The starting design is a nanobody against a DUF4176 domain-containing protein from Weissella minor. Its CDR3 lies alongside a target strand, with CDR1 and CDR2 touching the surface nearby. All structures and binding outcomes here come from computation rather than measurement.

Target: MELASFNEMKGTIMELEYLPLGSVVKLKGGDAELMIIGRLPIMSNEEQSEALVYDYMACLDPVGVNVEEAYYFNQDDINEVVFEGYASKQEVEFQNKLAQWLVENDGKFQKGRVD

Starting design: QVQLVESGGGLVQPGGSLRLSCAASGSTYRLLNVGWYRQAPGKQRELVAHILLLGSTNYADSVKGRFTISRDNAKNTVYLQMNSLKPEDTAVYYCNEEPVGYDDFILVIRKKPGSWGQGTQVTVSS

Co-folded model of the target and the binder:
Amino acid sequence: MELASFNEMKGTIMELEYLPLGSVVKLKGGDAELMIIGRLPIMSNEEQSEALVYDYMACLDPVGVNVEEAYYFNQDDINEVVFEGYASKQEVEFQNKLAQWLVENDGKFQKGRVD
Amino acid sequence: QVQLVESGGGLVQPGGSLRLSCAASGSTYRLLNVGWYRQAPGKQRELVAHILLLGSTNYADSVKGRFTISRDNAKNTVYLQMNSLKPEDTAVYYCNEEPVGYDDFILVIRKKPGSWGQGTQVTVSS
């Protein structure tokens, strides 16, 4: 029986997988500053054959939320983290729930792409 | 803009049953969190039943035990099975998606929400 790796222990306990709400980022290929307002959204529109999951939902900083104009993207799309948002104790607990959800629902939703 | 289309209504005697269907046009449109609503003349539209993306359901107290909401993801259709119908169930029935909602704590979003469809009439009368 193998012991759990240090990376698994660190990943589940001390480091957040997602940026906190209120983080501001810039994406590859653009200059817009986007404020993260959601993590792990499932989104669909009339042009897609499946509901897609993304790492983030964001709005334009400082304009704010407009669901029809929101941005959906993944960690690999981020070019720069301009500001890292507030991470409460509840945020740590919430991200552990997100990680568990991903394990329980693996393969049920296709990852969306920005392209 | 895709519309949800309601069907399956009709005239039925008290105690009877009907099955309503809620479907979207095109194979590229995947239903998310869907609710069935009803509106009797002169009344406000009210939620009857709701089914979330991963299958959790909720019902109005007035229909619990008599109505069952379900989904068939292969057919991309949501159903409302109505049993033990009563005259007070008479209404136009509508389905609609919740444009921004949750399944438990997971955010579920219809990017371009549609408007209400025409509905399907259910009349419970002898």

Numbering is sequential along each chain, without an antibody scheme. Binder Leu107, Ile109 and Lys111 form backbone hydrogen bonds along target Ile42 to Ser44. Binder Leu54, Phe105 and Ile106 gather around Trp101 on a target helix.

## Candidate 1: L53I+K111P

In CDR2, Leu53 rests against target Ile42 and Phe109. In CDR3, Lys111 contacts target Met43 and Tyr72 and hydrogen-bonds to the backbones of Ser44 and Ala70. Within the binder, L53I+K111P increases predicted affinity, and both changes carry forward.

Of these partners, Ile53 keeps only Phe109 and Pro111 only Met43, so the contacts do not explain the gain. Proline may stiffen the loop, but neither change is tested alone.

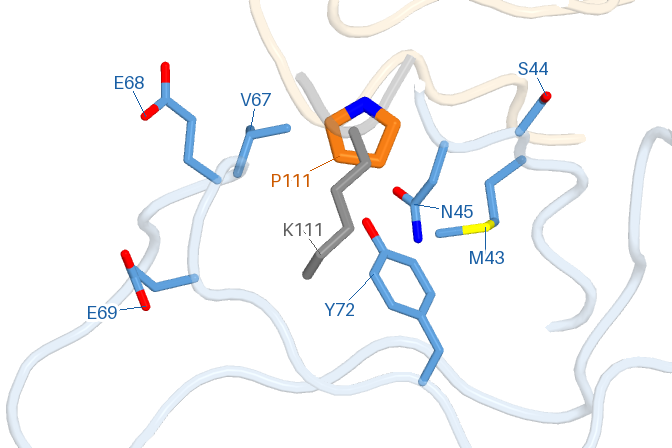
K111P near target Met43, Ser44 and Tyr72, with the old side chain gray, the new one orange and target residues blue. The close-ups each come from a single predicted structure, whose polar contacts are dashed; the text counts only contacts that most of the models share.

## Candidate 2: I106V+L107M

In CDR3, Ile106 contacts target Ile42 and Trp101, while Leu107 lies against target Gly38 and Pro41. For this variant, predicted affinity falls relative to the running best.

Val106 retains its partners. Met107 keeps the backbone bond to target Ile42 but loses leucine's packing, suggesting that the flexible, unbranched chain fits less well. The smaller valine may also contribute.

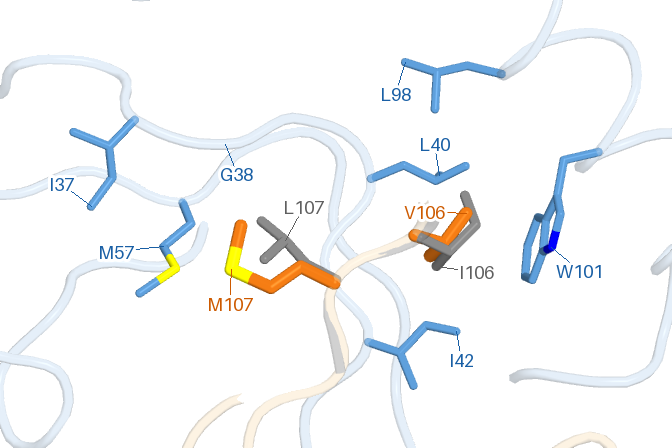
I106V+L107M beside target Gly38, Ile42 and Trp101.

## Candidate 3: L52A

Leu52 in CDR2 makes no lasting contact with the target. Given L52A, the model expects improved binding, and the change is kept.

Ala52 also stays off the target, but binder Ile53 now reaches target Ile42, and binder Ile109 regains target Met43 and its backbone bond to Ser44. Removing bulk may let the neighbouring loops settle, despite some lost CDR1 contacts.

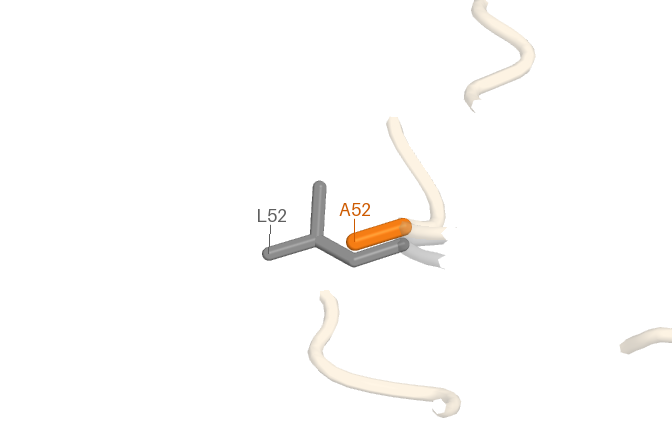
L52A, with no target residue close enough to draw.

## Candidate 4: L54D+P99G+P111K

Leu54 in CDR2 sits against target Trp101 and Phe109. In CDR3, Pro99 grazes target Val67 and Pro111 contacts target Met43. The combined change is predicted to hurt binding severely.

No reliable bound arrangement emerges. Placing a charge against aromatic rings and loosening CDR3 by removing prolines are both plausible causes.

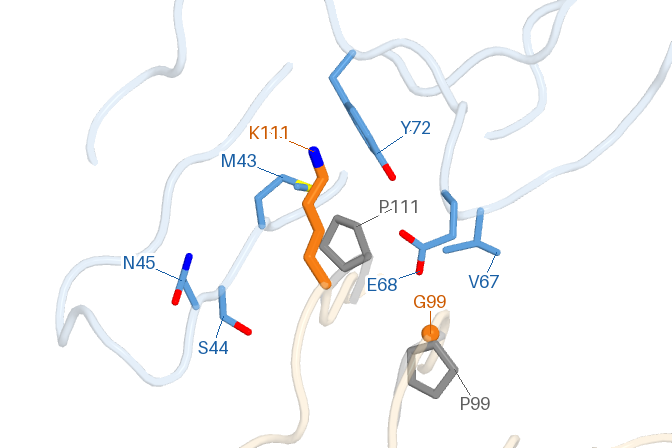
P99G+P111K near target Met43, Ser44 and Val67.

## Candidate 5: R30M+L54D+L107I

Arg30 in CDR1 touches target Ser49, Leu54 meets the target's aromatic pair, and Leu107 covers target Pro41. Together, these changes sharply decrease the binder's computed affinity.

The model cannot place this binder with confidence. Aspartate at 54 is again a suspect, although the other changes may add to the loss.

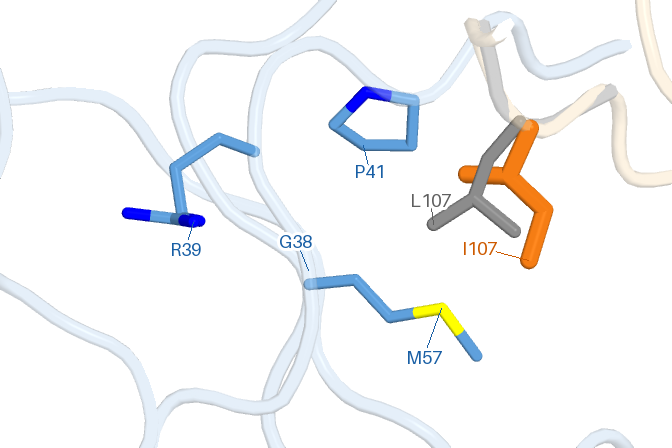
L107I beside target Gly38, Pro41 and Met57.

## Candidate 6: R30S+V100S

Arg30 lies against target Ser49, and Val100 in CDR3 against target Val67. For the R30S+V100S variant, modelled affinity falls far below that of the running best.

There is no dependable structure to inspect. Small, polar serines plausibly surrender the packing of arginine's long chain and valine's methyl groups.

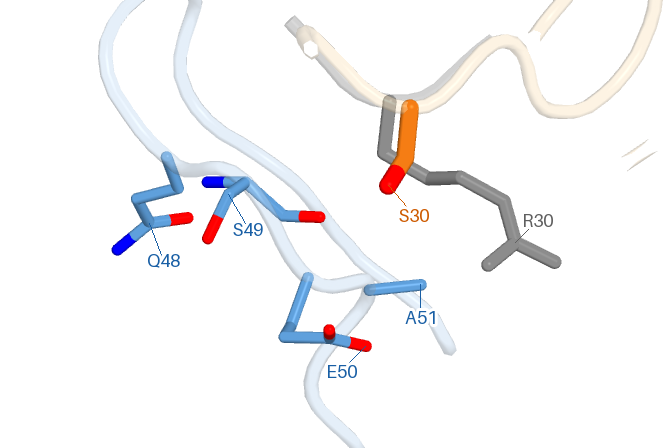
R30S, overlaid on the earlier design's pose, near target Gln48, Ser49 and Ala51.

## Candidate 7: P99Y+I109Y

Pro99 brushes target Val67. Ile109, in the paired stretch of CDR3, rests on target Met43 and Met57. Given P99Y+I109Y, the model expects greatly diminished binding.

The binder's placement becomes uncertain. A bulky ring at binder position 109 may crowd the strand pairing, though Tyr99 could share the blame.

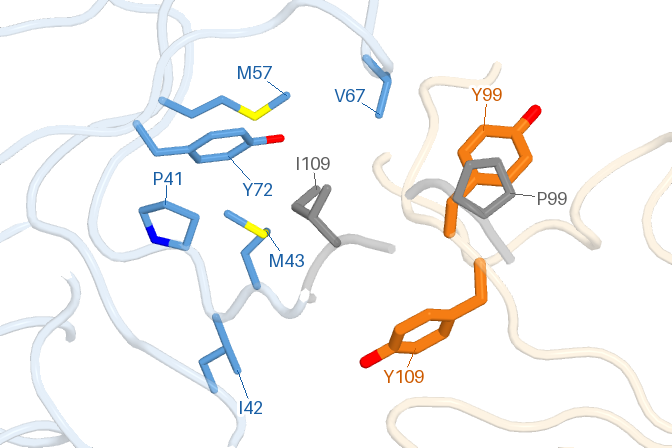
P99Y+I109Y, overlaid on the earlier design's pose, near target Met43, Met57 and Val67.

## Candidate 8: Y29V+L54D

Tyr29 in CDR1 contacts target Glu46, while Leu54 contacts target Trp101 and Phe109. The Y29V+L54D change badly hurts predicted binding.

No convincing complex forms in the model. The recurring L54D is the likelier cause, since stripping water from a carboxylate to lay it on a hydrophobic patch is costly.

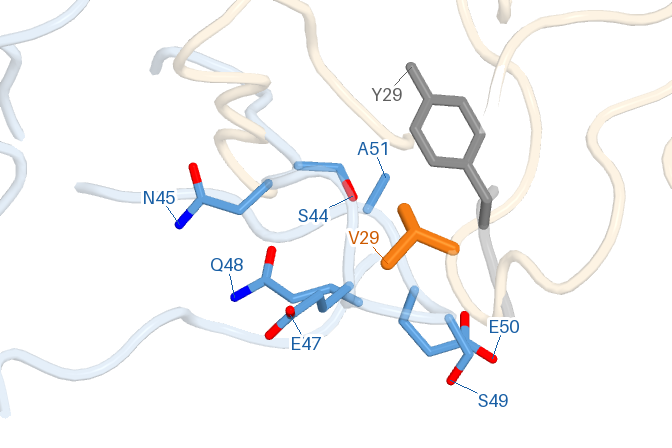
Y29V, overlaid on the earlier design's pose, near target Asn45, Gln48 and Ser49.

## Candidate 9: Y29V+E98D+P99M

Tyr29 leans on target Glu46. In CDR3, Glu98 has no persistent target partner and Pro99 only skims target Val67. These changes increase the binder's predicted affinity, and all three join the running best.

Met99 now packs against Val67, while Asp98 stays clear of the target. Val29 lightly touches the target from Ser44 to Ser49, and binder Arg30 gains a backbone bond to Ser49. Longer hydrophobic reach at 99 and less bulk at 29 may both help, but their shares cannot be separated.

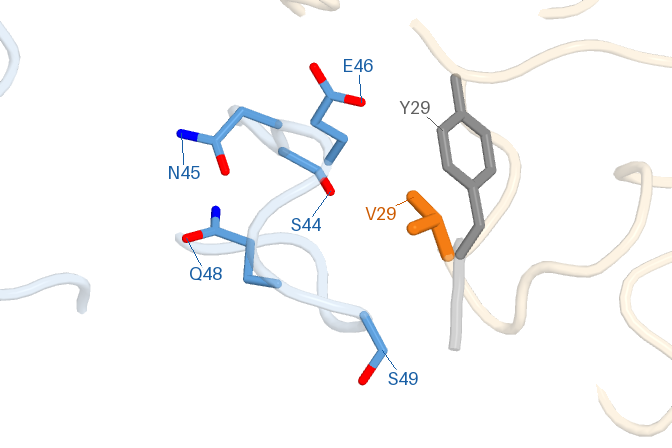
Y29V beside target Ser44, Glu46 and Ser49.

## Candidate 10: I53Y+I106L+I109F

Binder Ile53 contacts target Ile42 and Phe109, Ile106 contacts target Ile42 and Trp101, and Ile109 contacts target Met43 and Met57. For this variant, predicted affinity falls steeply against the running best.

Tyr53 trades target Ile42 for Ala51, and Leu106 adds target Leu40. The binder's new Phe109 keeps its backbone bonds but leaves the methionines for target Val67 and Tyr72. Binder Arg30 and Arg110 lose bonds to the target backbone, so the larger rings may be distorting the fit.

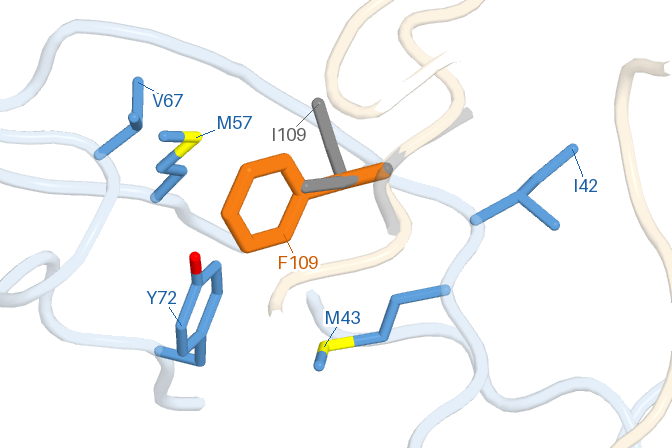
I109F among target Met43, Met57, Val67 and Tyr72.

## Candidate 11: L54I

Leu54 lies against target Trp101 and Phe109. Given L54I, the model expects diminished binding.

Ile54 touches the same residues, so the contacts offer no explanation. Branching nearer the backbone may suit these rings less well, implying that shape matters alongside hydrophobicity.

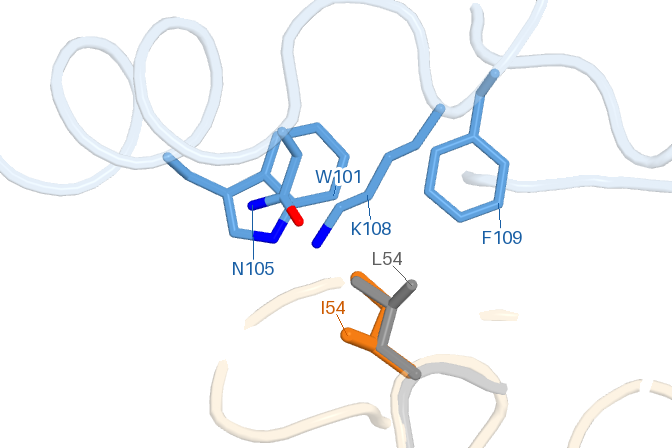
L54I beside target Trp101 and Phe109.

## Candidate 12: D104G+P111S

In CDR3, Asp104 has no stable target contact, while Pro111 meets target Met43 and Asn45. The D104G+P111S change is predicted to hurt binding.

Gly104 remains uninvolved. Ser111 keeps Met43 and hydrogen-bonds to target Ser44, but binder Arg110 loses its bond to that backbone and binder Lys112 leaves target Glu68. Both changes add flexibility, which may outweigh the new bonds.

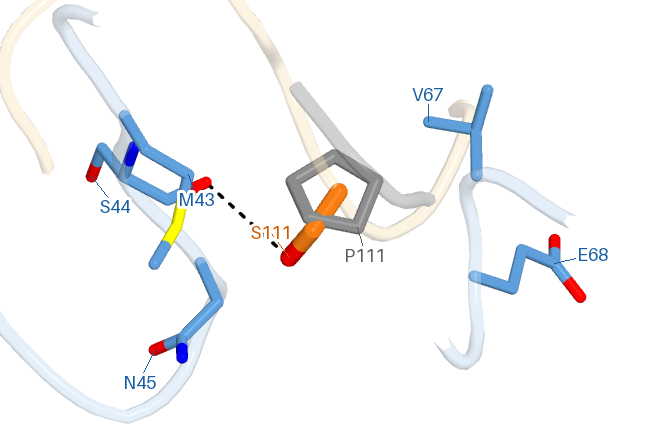
P111S near target Met43, Ser44 and Asn45.

## Candidate 13: V29F

Val29 makes only glancing contact with the target around Ser44 to Ser49. Within the binder, V29F greatly decreases modelled affinity.

Phe29 gains no firm packing. Binder Arg30 loses its backbone bond to target Ser49, and binder Pro111 loses target Asn45. That bond is also absent in the last running best with Tyr29, suggesting that a ring here hinders close approach.

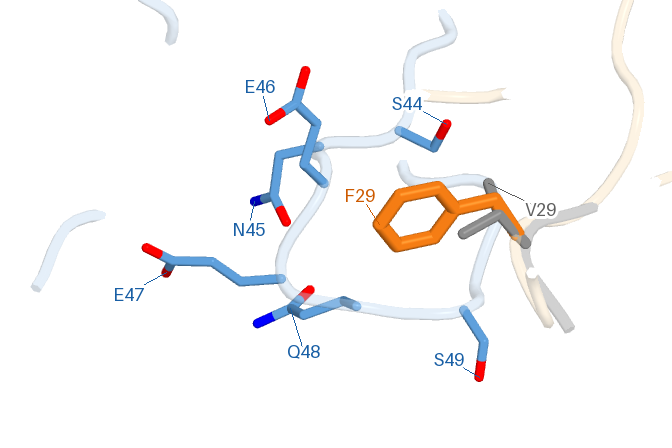
V29F near target Asn45, Gln48 and Ser49.

## Candidate 14: L54D

Leu54, the partner of target Trp101 and Phe109, now changes to aspartate alone. For this variant, computed affinity drops far below that of the running best.

Asp54 holds no lasting contact and the binder shifts, with Arg30, Leu32 and Ile53 losing target contacts too. This change is therefore enough for a large predicted loss, probably because it removes a hydrophobic anchor.

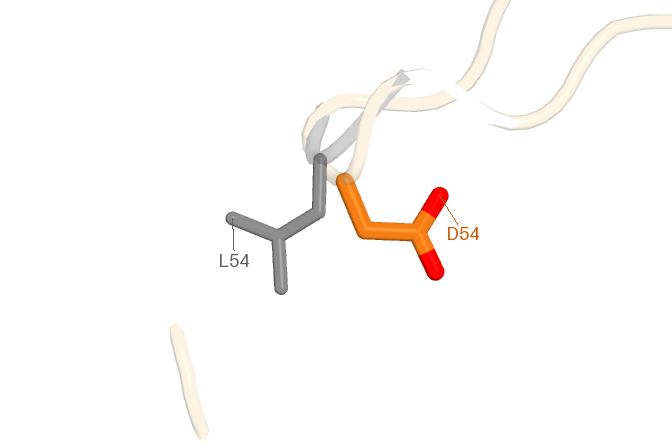
L54D, with the old binder overlaid on the new pose and no target residue close enough to draw.

## Candidate 15: V29A+L107P+K112Y

Val29 skims the target near Ser49. Leu107 covers target Pro41 and pairs with the backbone of Ile42, while Lys112 in CDR3 contacts target Glu68. Given these changes, the model expects much weaker binding.

No trustworthy pose results. Proline lacks the amide hydrogen used in strand pairing, making L107P a likely cause, though it is not tested alone.

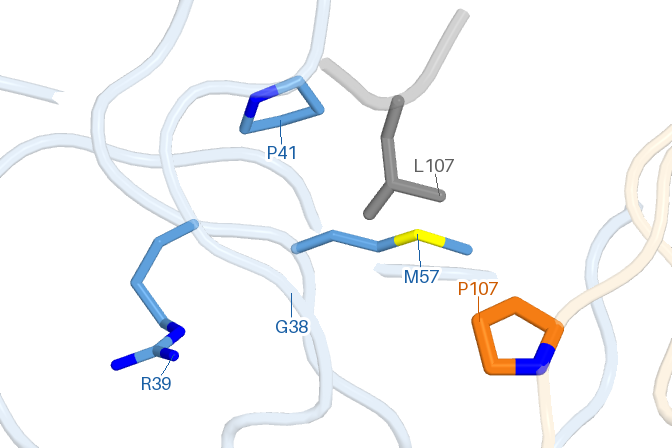
L107P, overlaid on the earlier design's pose, near target Gly38, Pro41 and Met57.

## What the target wants

The best design overall is candidate 9, carrying Y29V+L52A+L53I+E98D+P99M+K111P. Its interface is modelled confidently, and its predicted binding is far better than the starting design's.

Final design: QVQLVESGGGLVQPGGSLRLSCAASGSTVRLLNVGWYRQAPGKQRELVAHIAILGSTNYADSVKGRFTISRDNAKNTVYLQMNSLKPEDTAVYYCNEDMVGYDDFILVIRPKPGSWGQGTQVTVSS

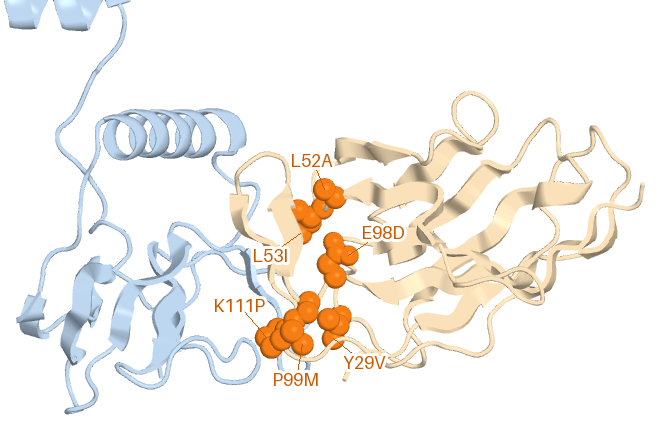
The final complex, with the target pale blue, the binder pale orange and side chains that differ from the start as orange spheres.

The predictions favor a CDR3 that pairs with the backbone of target Ile42 and Ser44 while supplying aliphatic side chains: Leu107 against target Pro41, and Ile109 against target Met43 and Met57. Binder Arg110 adds hydrogen bonds to Ser44. They also favor hydrophobic cover for the patch around target Ile42, Trp101 and Phe109, provided by binder Ile53, Leu54, Ile106 and the never-varied Phe105. Binder Met99 and Val100 cover target Val67.

Single changes support alanine over leucine at binder position 52, valine over phenylalanine at 29, and leucine over isoleucine and especially aspartate at 54. Combined changes argue, less certainly, for proline at 111, and against rings at 53 and 109, proline at 107, and serines at 30 and 100.